User: A tryptophan stands out on one helix of this bacterial sigma factor, in a stretch rich in arginines. What does such a surface want from an antibody Fv?

Target: MSGSASDLQQLYLDHHGWLHGWLRQRMGCSHNAADLAQDTFLRLLSKERDLSPLRDPRAYLSTIAHSLLVNHWRRQAIERAYLQGQSLQ

Starting design: VH: EVQLVESGGGLVQPGGSLRLSCAASGFNISLYYIHWVRQAPGKGLEWVASIFNPGSDTSYADSVKGRFTISADTSKNTAYLQMNSLRAEDTAVYYCARDGDYDDDEGHLVLAIAYWGQGTLVTVSS VL: DIQMTQSPSSLSASVGDRVTITCRASQSILFLLAWYQQKPGKAPKLLIYSADNLQSGVPSRFSGSRSGTDFTLTISSLQPEDFATYYCQQSLNSGEGYTFGQGTKVEIK

Co-folded model of the target and the binder:
């Protein structure tokens, strides 16, 4: 295993359970929380290859996860409004 | 069109109170973070407070904690900043602002303040 | 706290010049940095988000780049409407809120 693959694996192992719990508390759905947790890691890694300089990895993870969570709630609210508009027609 | 219109600024004595309003249109404030950012005359930008409604997810700069309260009324699509125990150093133009739409067309995160009101002046002076 | 240090605090330039403004974060903020333009008497305007992404409606002469904790805003050919003050801002929520740099004033030479 390369050191880069080991670093990414360790970050996931150290923080995924926490992030999933953080999202589950806010979402109420374990499946949706797991999906957003995975997307959070993917979005972070799409921009960064070396995460060793991070002073507090959970601060970065929660910053990205919060944005995805808000976007999730926005999409749900838009969907509900669309369905209500259709039912009134 | 996204618009934010601040009101409620004015002249107030030290120790006094003011309530600022931010009327939003073109979007639902419950779906975005709303921020207050201030700028003292001739100075730079200073973040003051943020709210994500309806969850009352609020945060404050240390300089205003305990004195200022951010809130929102989703039925009026309006955010507020209640400013108590005002001091001379609170003199500033206060901007209401909103985050961007969190994803661009390529899936990049937009973690930035994309829309700003015109500002309202608060002067704290004897 | 994360401190954002802009340099220079001001500069004088002519129309057509290439202008470079730098912003340094006191610790890693990854790509979580935005650039704003503010003209006198006006609200700030978002130019760049996520270090190097151009906001919709912003002219392509503006660009952002990142090297570690150093971030750069470049105006490739300064226009009359570009004389303004520019701010960087970190958007990492580490419990300390958002932090702006102190600003860089770009003045006509």
């Amino acid at each position: 295993m390369s050191g880069s693959a080991s670093d990414l694996q360790q970050l996931y192992l150290d923080h995924h359970g926490w992030l999933h719990g953080w999202l589950r508390q806010r979402m109420g759905c374990s499946h949706n929380a797991a999906d957003l947790a995975q997307d959070t890691f993917l979005r972070l890694l799409s921009k960064e290859r070396d995460l060793s300089p991070l002073r507090d990895p959970r601060a970065y993870l929660s910053t990205i996860a919060h944005s995805l969570l808000v976007n999730h709630w926005r999409r749900q609210a838009i969907e509900r409004a669309y369905l209500q508009g259709q039912s009134l027609q | 069109e996204v618009q934010l219109v601040e009101s409620g600024g004015g002249l107030v004595q030290p120790g006094g109170s003011l309530r600022l309003s931010c009327a939003a249109s073109g979007f639902n404030i419950s779906l975005y973070y709303i921020h207050w950012v201030r700028q003292a005359p001739g100075k730079g930008l200073e973040w003051v407070a943020s709210i994500f409604n309806p969850g009352s997810d609020t945060s404050y700069a240390d300089s205003v904690k305990g004195r200022f309260t951010i809130s929102a009324d989703t039925s009026k699509n309006t955010a507020y900043l209640q400013m108590n125990s005002l001091r001379a150093e609170d003199t500033a133009v206060y901007y209401c602002a909103r985050d961007g739409d969190y994803d661009d067309d390529e899936g990049h995160l937009v973690l930035a303040i994309a829309y700003w009101g015109q500002g309202t002046l608060v002067t704290v002076s004897s | 706290d994360i401190q954002m240090t802009q340099s220079p605090s001001s500069l004088s330039a002519s129309v057509g010049d290439r202008v470079t403004i730098t912003c340094r974060a006191s610790q890693s903020i990854l790509f979580l940095l935005a650039w704003y333009q503010q003209k006198p008497g006006k609200a700030p305007k978002l130019l760049i988000y996520s270090a190097d992404n151009l906001q919709s409606g912003v002219p392509s002469r503006f660009s952002g780049s990142r090297s570690g904790t150093d971030f750069t805003l470049t105006i490739s050919s300064l226009q009359p409407e570009d004389f303004a003050t520019y701010y960087c801002q970190q958007s990492l929520n580490s419990g300390e809120g958002y932090t702006f740099g102190q600003g860089t004033k770009v003045e006509i030479k």

Model: We can follow edits round by round, comparing each with the working design, the best so far. All structures and binding outcomes here are computational estimates, and none has been measured. Binder residues carry HC or LC for the heavy or light chain, and all others belong to the target. Numbering is sequential along each chain, not by an antibody scheme.

User: How does D to S at HC position 105 look for binding?

Model: Unremarkable, with predicted binding unchanged. Neither side chain at this CDR-H3 position keeps hold of the target, so the charge seems dispensable. Elsewhere, HC Y33 loses its hydrogen bond to H66, while HC F52 settles against H66 and HC P54 against W73. The edit is not kept.

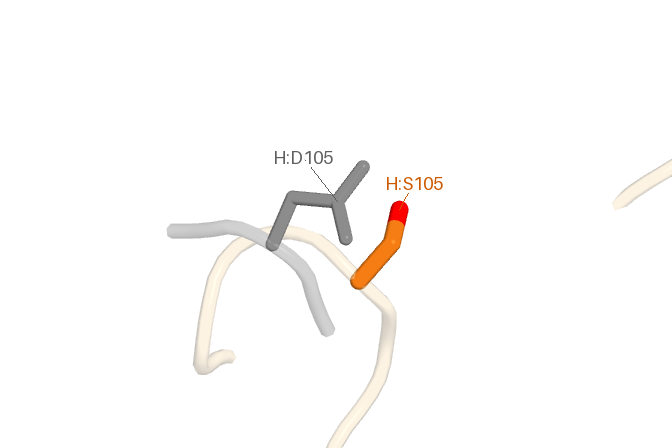
D to S at HC position 105, with the old side chain gray and the new orange; target residues, blue in other close-ups, are too distant to appear. Here and below, any dashes link polar atoms that lie close in one sampled model; the text follows the consensus of the predictions, so the two can differ.

User: Suppose F to K at LC position 31 were present. Would the antibody become a poorer binder?

Model: No, it is predicted to be about as good as before. The CDR-L1 phenylalanine rests against K47, whereas lysine finds no lasting partner, perhaps because like charges repel. The pose shifts, trading the salt bridge between LC D52 and K47 for bridges from HC D57 to R26 and HC D99 to R74. Phenylalanine stays.

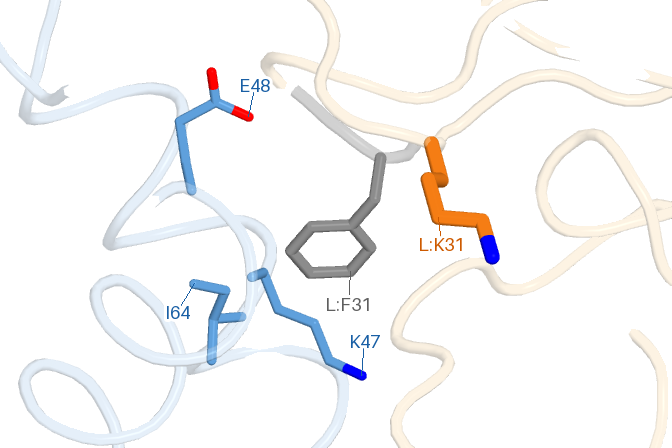
F to K at LC position 31, with target K47, E48 and I64.

User: Is L to H at LC position 32 expected to increase affinity?

Model: No; no change is expected. This CDR-L1 leucine only grazes Y60 and T63, while histidine lies against Y60 and hydrogen-bonds to it. However, the antibody shifts, and HC D103 loses its bonds to R43 and N71, as does LC S28 to Y60. Gains and losses may cancel, and the edit is set aside.

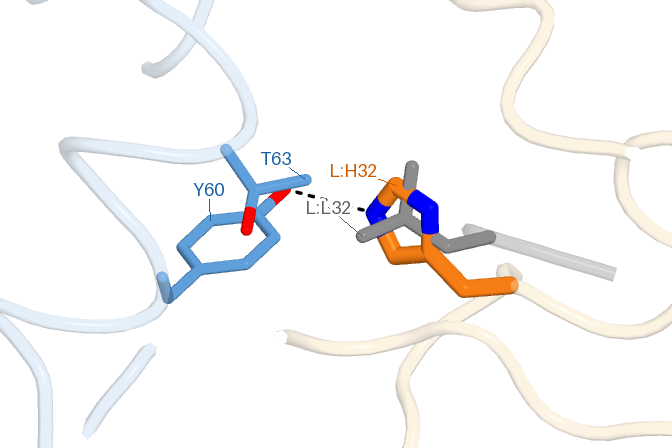
L to H at LC position 32, with target Y60 and T63.

User: Identify the impact of S to I at LC position 28 on binding strength.

Model: Computed binding strength is unaffected. The hydrogen bond to Y60 survives because it comes from the CDR-L1 backbone. Isoleucine adds nonpolar contact with target P53 and L54, and the contacts do not explain why that brings no benefit. Serine remains.

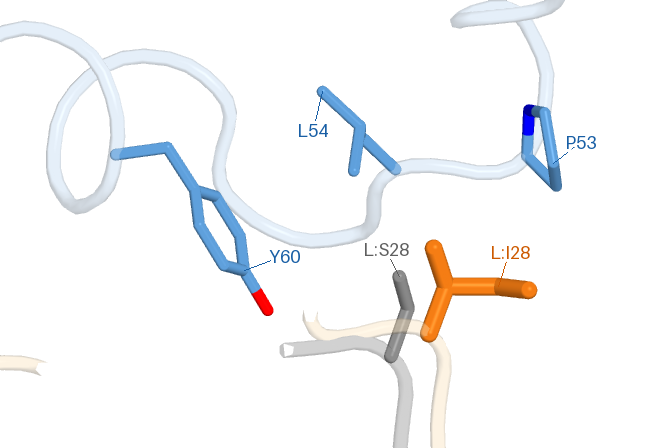
S to I at LC position 28, with target P53, L54 and Y60.

User: How does L to P at LC position 32 look?

Model: Poor; predicted binding deteriorates. Leucine's contact with Y60 and T63 is faint, yet with proline the antibody cannot be placed reliably on the target. Proline restricts the backbone and lacks an amide hydrogen, so it may distort CDR-L1. The edit is dropped.

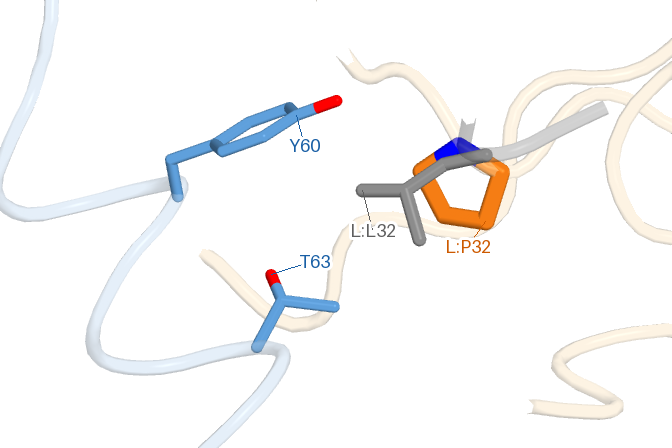
L to P at LC position 32, with target Y60 and T63.

User: Suppose L to F at LC position 32 were present instead. Would binding be poorer?

Model: No, it is modelled as about the same. The larger ring reaches Y60, T63 and I64, but HC Y32 leaves R74 and HC D103 loses its hydrogen bond to N71. As with histidine, closer contact here comes with losses elsewhere. The working design is still the starting one.

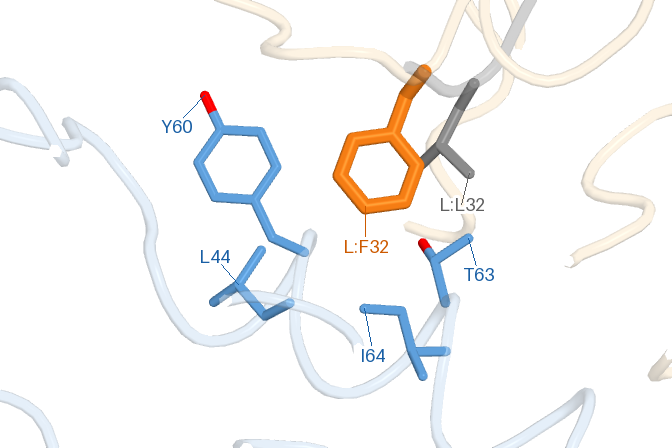
L to F at LC position 32, with target L44, Y60, T63 and I64.

User: Are D to N at HC position 103 and L to F at LC position 30 together expected to increase affinity?

Model: No; a decrease is expected. In the working design, HC D103 in CDR-H3 forms a salt bridge with R43 and a hydrogen bond with N71, while LC L30 in CDR-L1 lies against target E48, L54 and Y60. The edited antibody has no dependable pose. Lost charge or crowding by the ring could be responsible, but this round cannot separate them. Neither edit is kept.

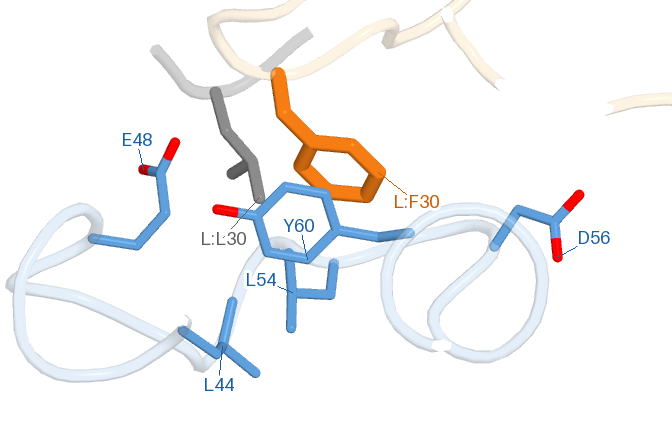
L to F at LC position 30, with target E48, L54 and Y60 among its neighbours.

User: Identify the impact of L to F at HC position 109.

Model: Predicted binding strength holds level. This CDR-H3 leucine touches R43 and I64, and phenylalanine touches I64 and S67. Either hydrophobic side chain seems able to cover I64, and leucine stays.

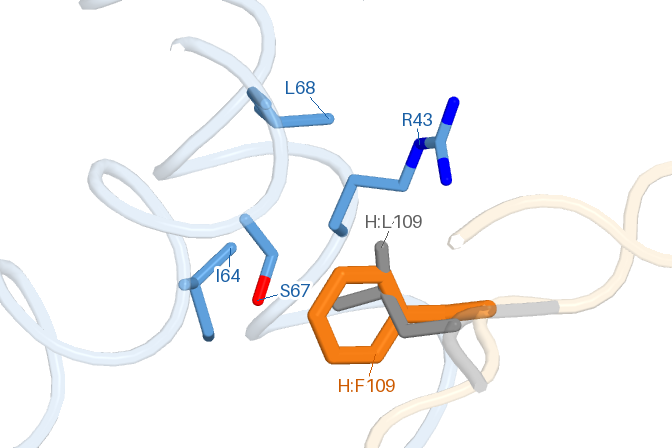
L to F at HC position 109, with target R43, I64, S67 and L68.

User: How do F to Q at HC position 52 and L to D at HC position 111 look together?

Model: Unremarkable, with no change in computed binding. In CDR-H2, phenylalanine on V70 gives way to glutamine on W73. In CDR-H3, leucine skims T63 and S67, and aspartate skims only S67. HC D103 loses its bonds to R43 and N71, and HC L31 leaves R74, though new packing by HC H108 and HC L109 may compensate. Both edits are left behind.

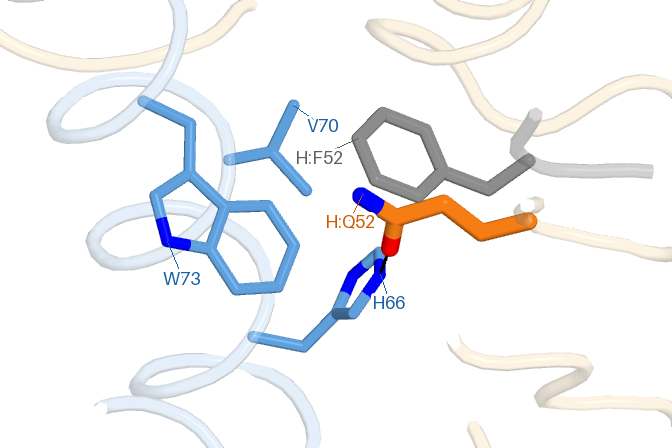
F to Q at HC position 52, with target H66, V70 and W73.

User: Suppose L to G at LC position 30 were present. Would this be a poorer binder?

Model: No, a better one is predicted. Leucine presses against target E48, L54 and Y60, whereas glycine hardly reaches E48 and Y60. Nearby, LC S28 gives up its hydrogen bond to Y60 for one to the backbone of S52, and at H66 packing by HC F52 replaces the bond from HC Y33. Less bulk or more backbone freedom may let CDR-L1 settle more comfortably. The glycine enters the working design.

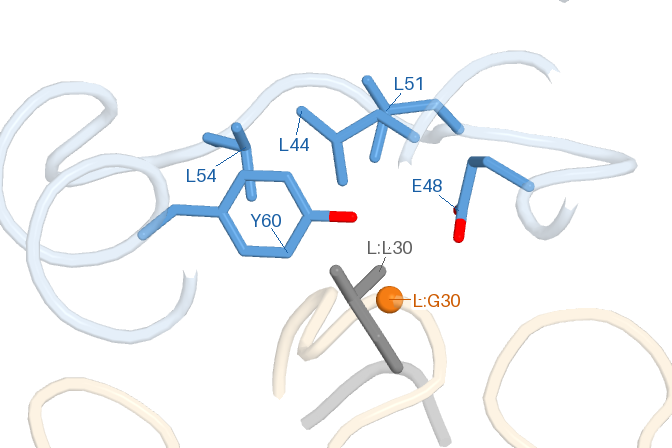
L to G at LC position 30, with target E48, L54 and Y60 among its neighbours.

User: Is P to L at HC position 54 expected to increase affinity?

Model: Yes, an increase is expected. The CDR-H2 proline has no stable contact, but leucine lies against W73, whose broad ring suits a hydrophobic partner. HC L31 also gains contact with I78 and a backbone hydrogen bond to R74, and HC Y33 regains its bond to H66, although LC S28 loses its bond to S52. Covering the tryptophan plausibly helps, as may freeing the backbone. This edit is carried forward too.

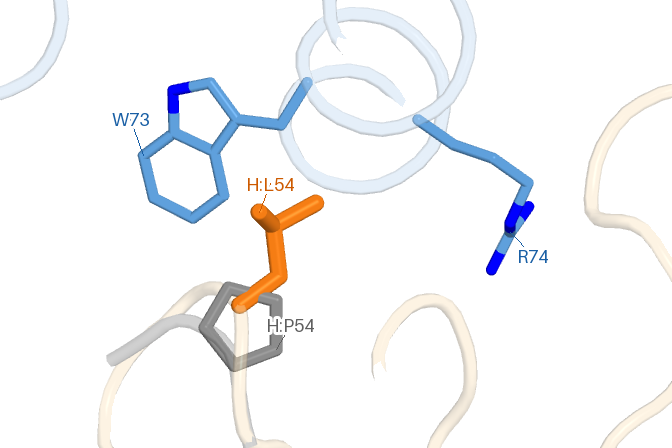
P to L at HC position 54, with the old binder laid onto the new pose beside target W73 and R74.

User: Identify the impact of G to S at HC position 55 with L to F at LC position 92.

Model: Predicted binding strength decreases. Serine in CDR-H2 meets W73, which glycine only brushes, and phenylalanine in CDR-L3 adds A59 to leucine's contact with Y60. Elsewhere, HC D99 bridges to R74 and HC Y102 trades S67 for R75, while HC L31 loses its packing on R74 and I78. That loss may outweigh the gains, but neither edit can be blamed alone. Both are dropped.

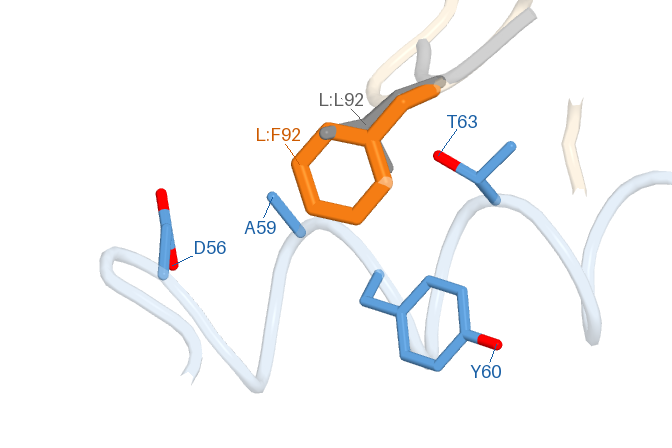
L to F at LC position 92, with target D56, A59, Y60 and T63.

User: How does L to I at HC position 111 look for binding?

Model: Unremarkable; modelled binding is unchanged. Leucine skims T63 and S67, and isoleucine sits more firmly on S67. A small polar serine probably offers little hydrophobic surface to bury. The working design keeps leucine.

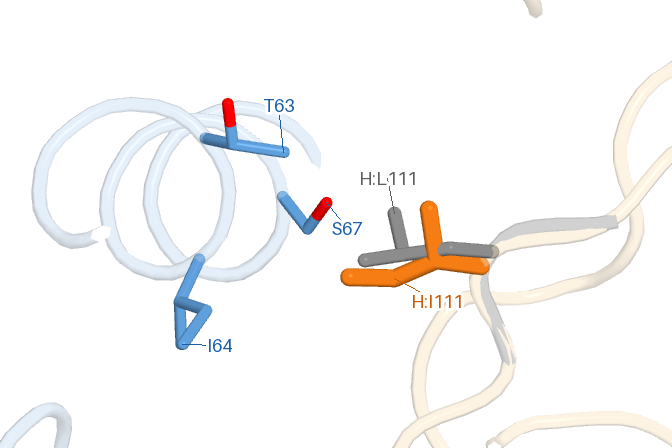
L to I at HC position 111, with target T63, I64 and S67.

User: Suppose Q to L at LC position 27 and G to I at LC position 30 were present. Would the binder be poorer?

Model: Yes, a poorer one is predicted. At LC position 27 in CDR-L1, leucine touches R55 as glutamine does. Isoleucine restores packing on E48 and Y60, and LC S28 regains its backbone bond to Y60. However, LC S28 leaves target L54, LC L32 leaves Y60 and HC L31 leaves I78. This fits the idea that bulk at LC position 30 is unwelcome, though the other edit may contribute. Neither is retained.

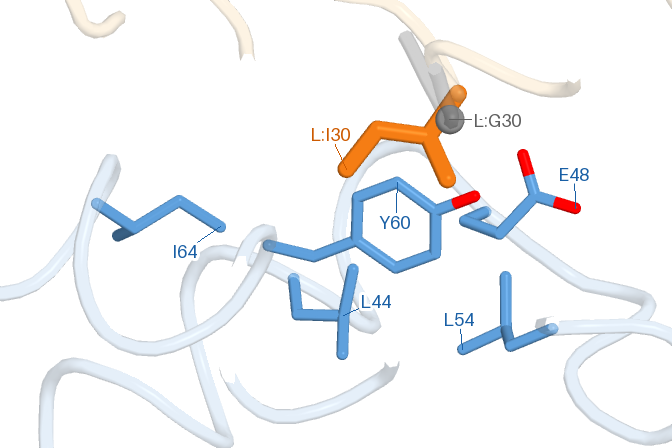
G to I at LC position 30, with target L44, E48, L54, Y60 and I64.

User: Are N to T at HC position 28 and G to K at HC position 55 expected to increase affinity?

Model: Yes, an increase is expected. The CDR-H1 asparagine has no lasting contact, while threonine rests on L88 and hydrogen-bonds to the backbone of Q89 through both its backbone and its side chain. Lysine lies against W73 more fully than glycine, and its long, positively tipped chain can suit an aromatic ring. HC D101 also gains a backbone hydrogen bond to N71. Credit belongs to the pair, especially as serine at HC position 55 also reaches W73 in a losing round. Both edits are kept.

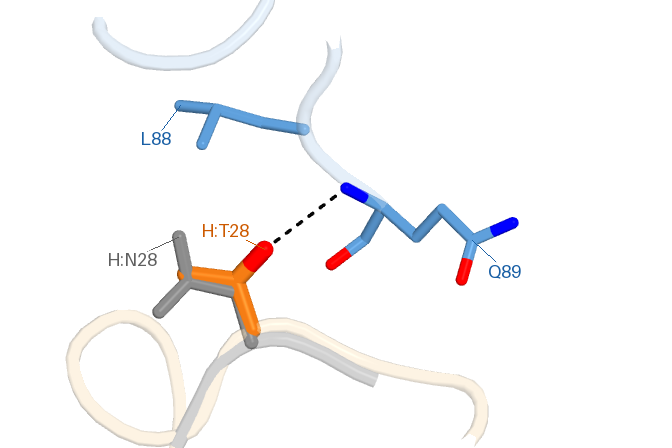
N to T at HC position 28, with target L88 and Q89.

User: Which design comes out best overall?

Model: The one combining L to G at LC position 30, P to L at HC position 54, N to T at HC position 28 and G to K at HC position 55. It is predicted to bind far better than the start, with a confidently modelled interface.

Final design: VH: EVQLVESGGGLVQPGGSLRLSCAASGFTISLYYIHWVRQAPGKGLEWVASIFNLKSDTSYADSVKGRFTISADTSKNTAYLQMNSLRAEDTAVYYCARDGDYDDDEGHLVLAIAYWGQGTLVTVSS VL: DIQMTQSPSSLSASVGDRVTITCRASQSIGFLLAWYQQKPGKAPKLLIYSADNLQSGVPSRFSGSRSGTDFTLTISSLQPEDFATYYCQQSLNSGEGYTFGQGTKVEIK

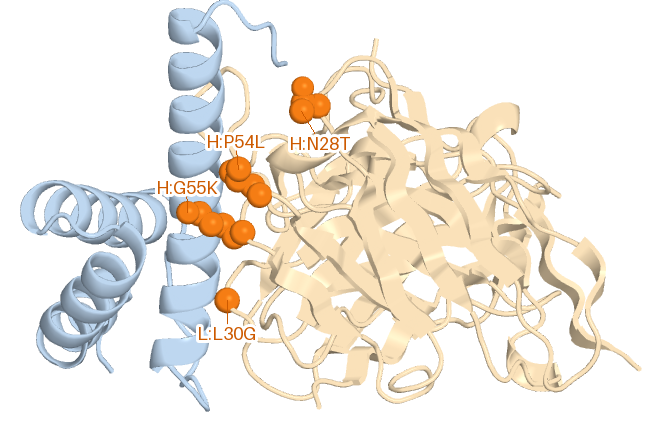
The whole final complex, with the target pale blue, the binder pale orange and side chains that differ from the start as orange spheres.

User: So what does this target want from a binder?

Model: The predictions favor nonpolar cover for V70 and W73, supplied by HC F52 and HC L54, and for R74 and I78, supplied by HC L31. As a pair, they also favor a small hydrogen-bonding threonine at HC position 28, beside L88 and Q89, and a long lysine at HC position 55, beside W73.

Aromatic HC Y33 and HC Y102 follow the helix from H66 to N71, while hydrophobic HC L109, LC F31, LC L32 and LC L92 cover the patch around Y60 and I64. Complementary charges pair HC D103 with R43, LC D52 with K47 and LC R66 with E48, although the first two bridges can go without predicted cost when other contacts form.

The predictions favor glycine at LC position 30 and argue against bulk there, and against proline at LC position 32. They also disfavor serine at HC position 55 combined with phenylalanine at LC position 92. Extra contact alone often leaves predicted binding unchanged, so each edit needs judging by what happens across the whole interface.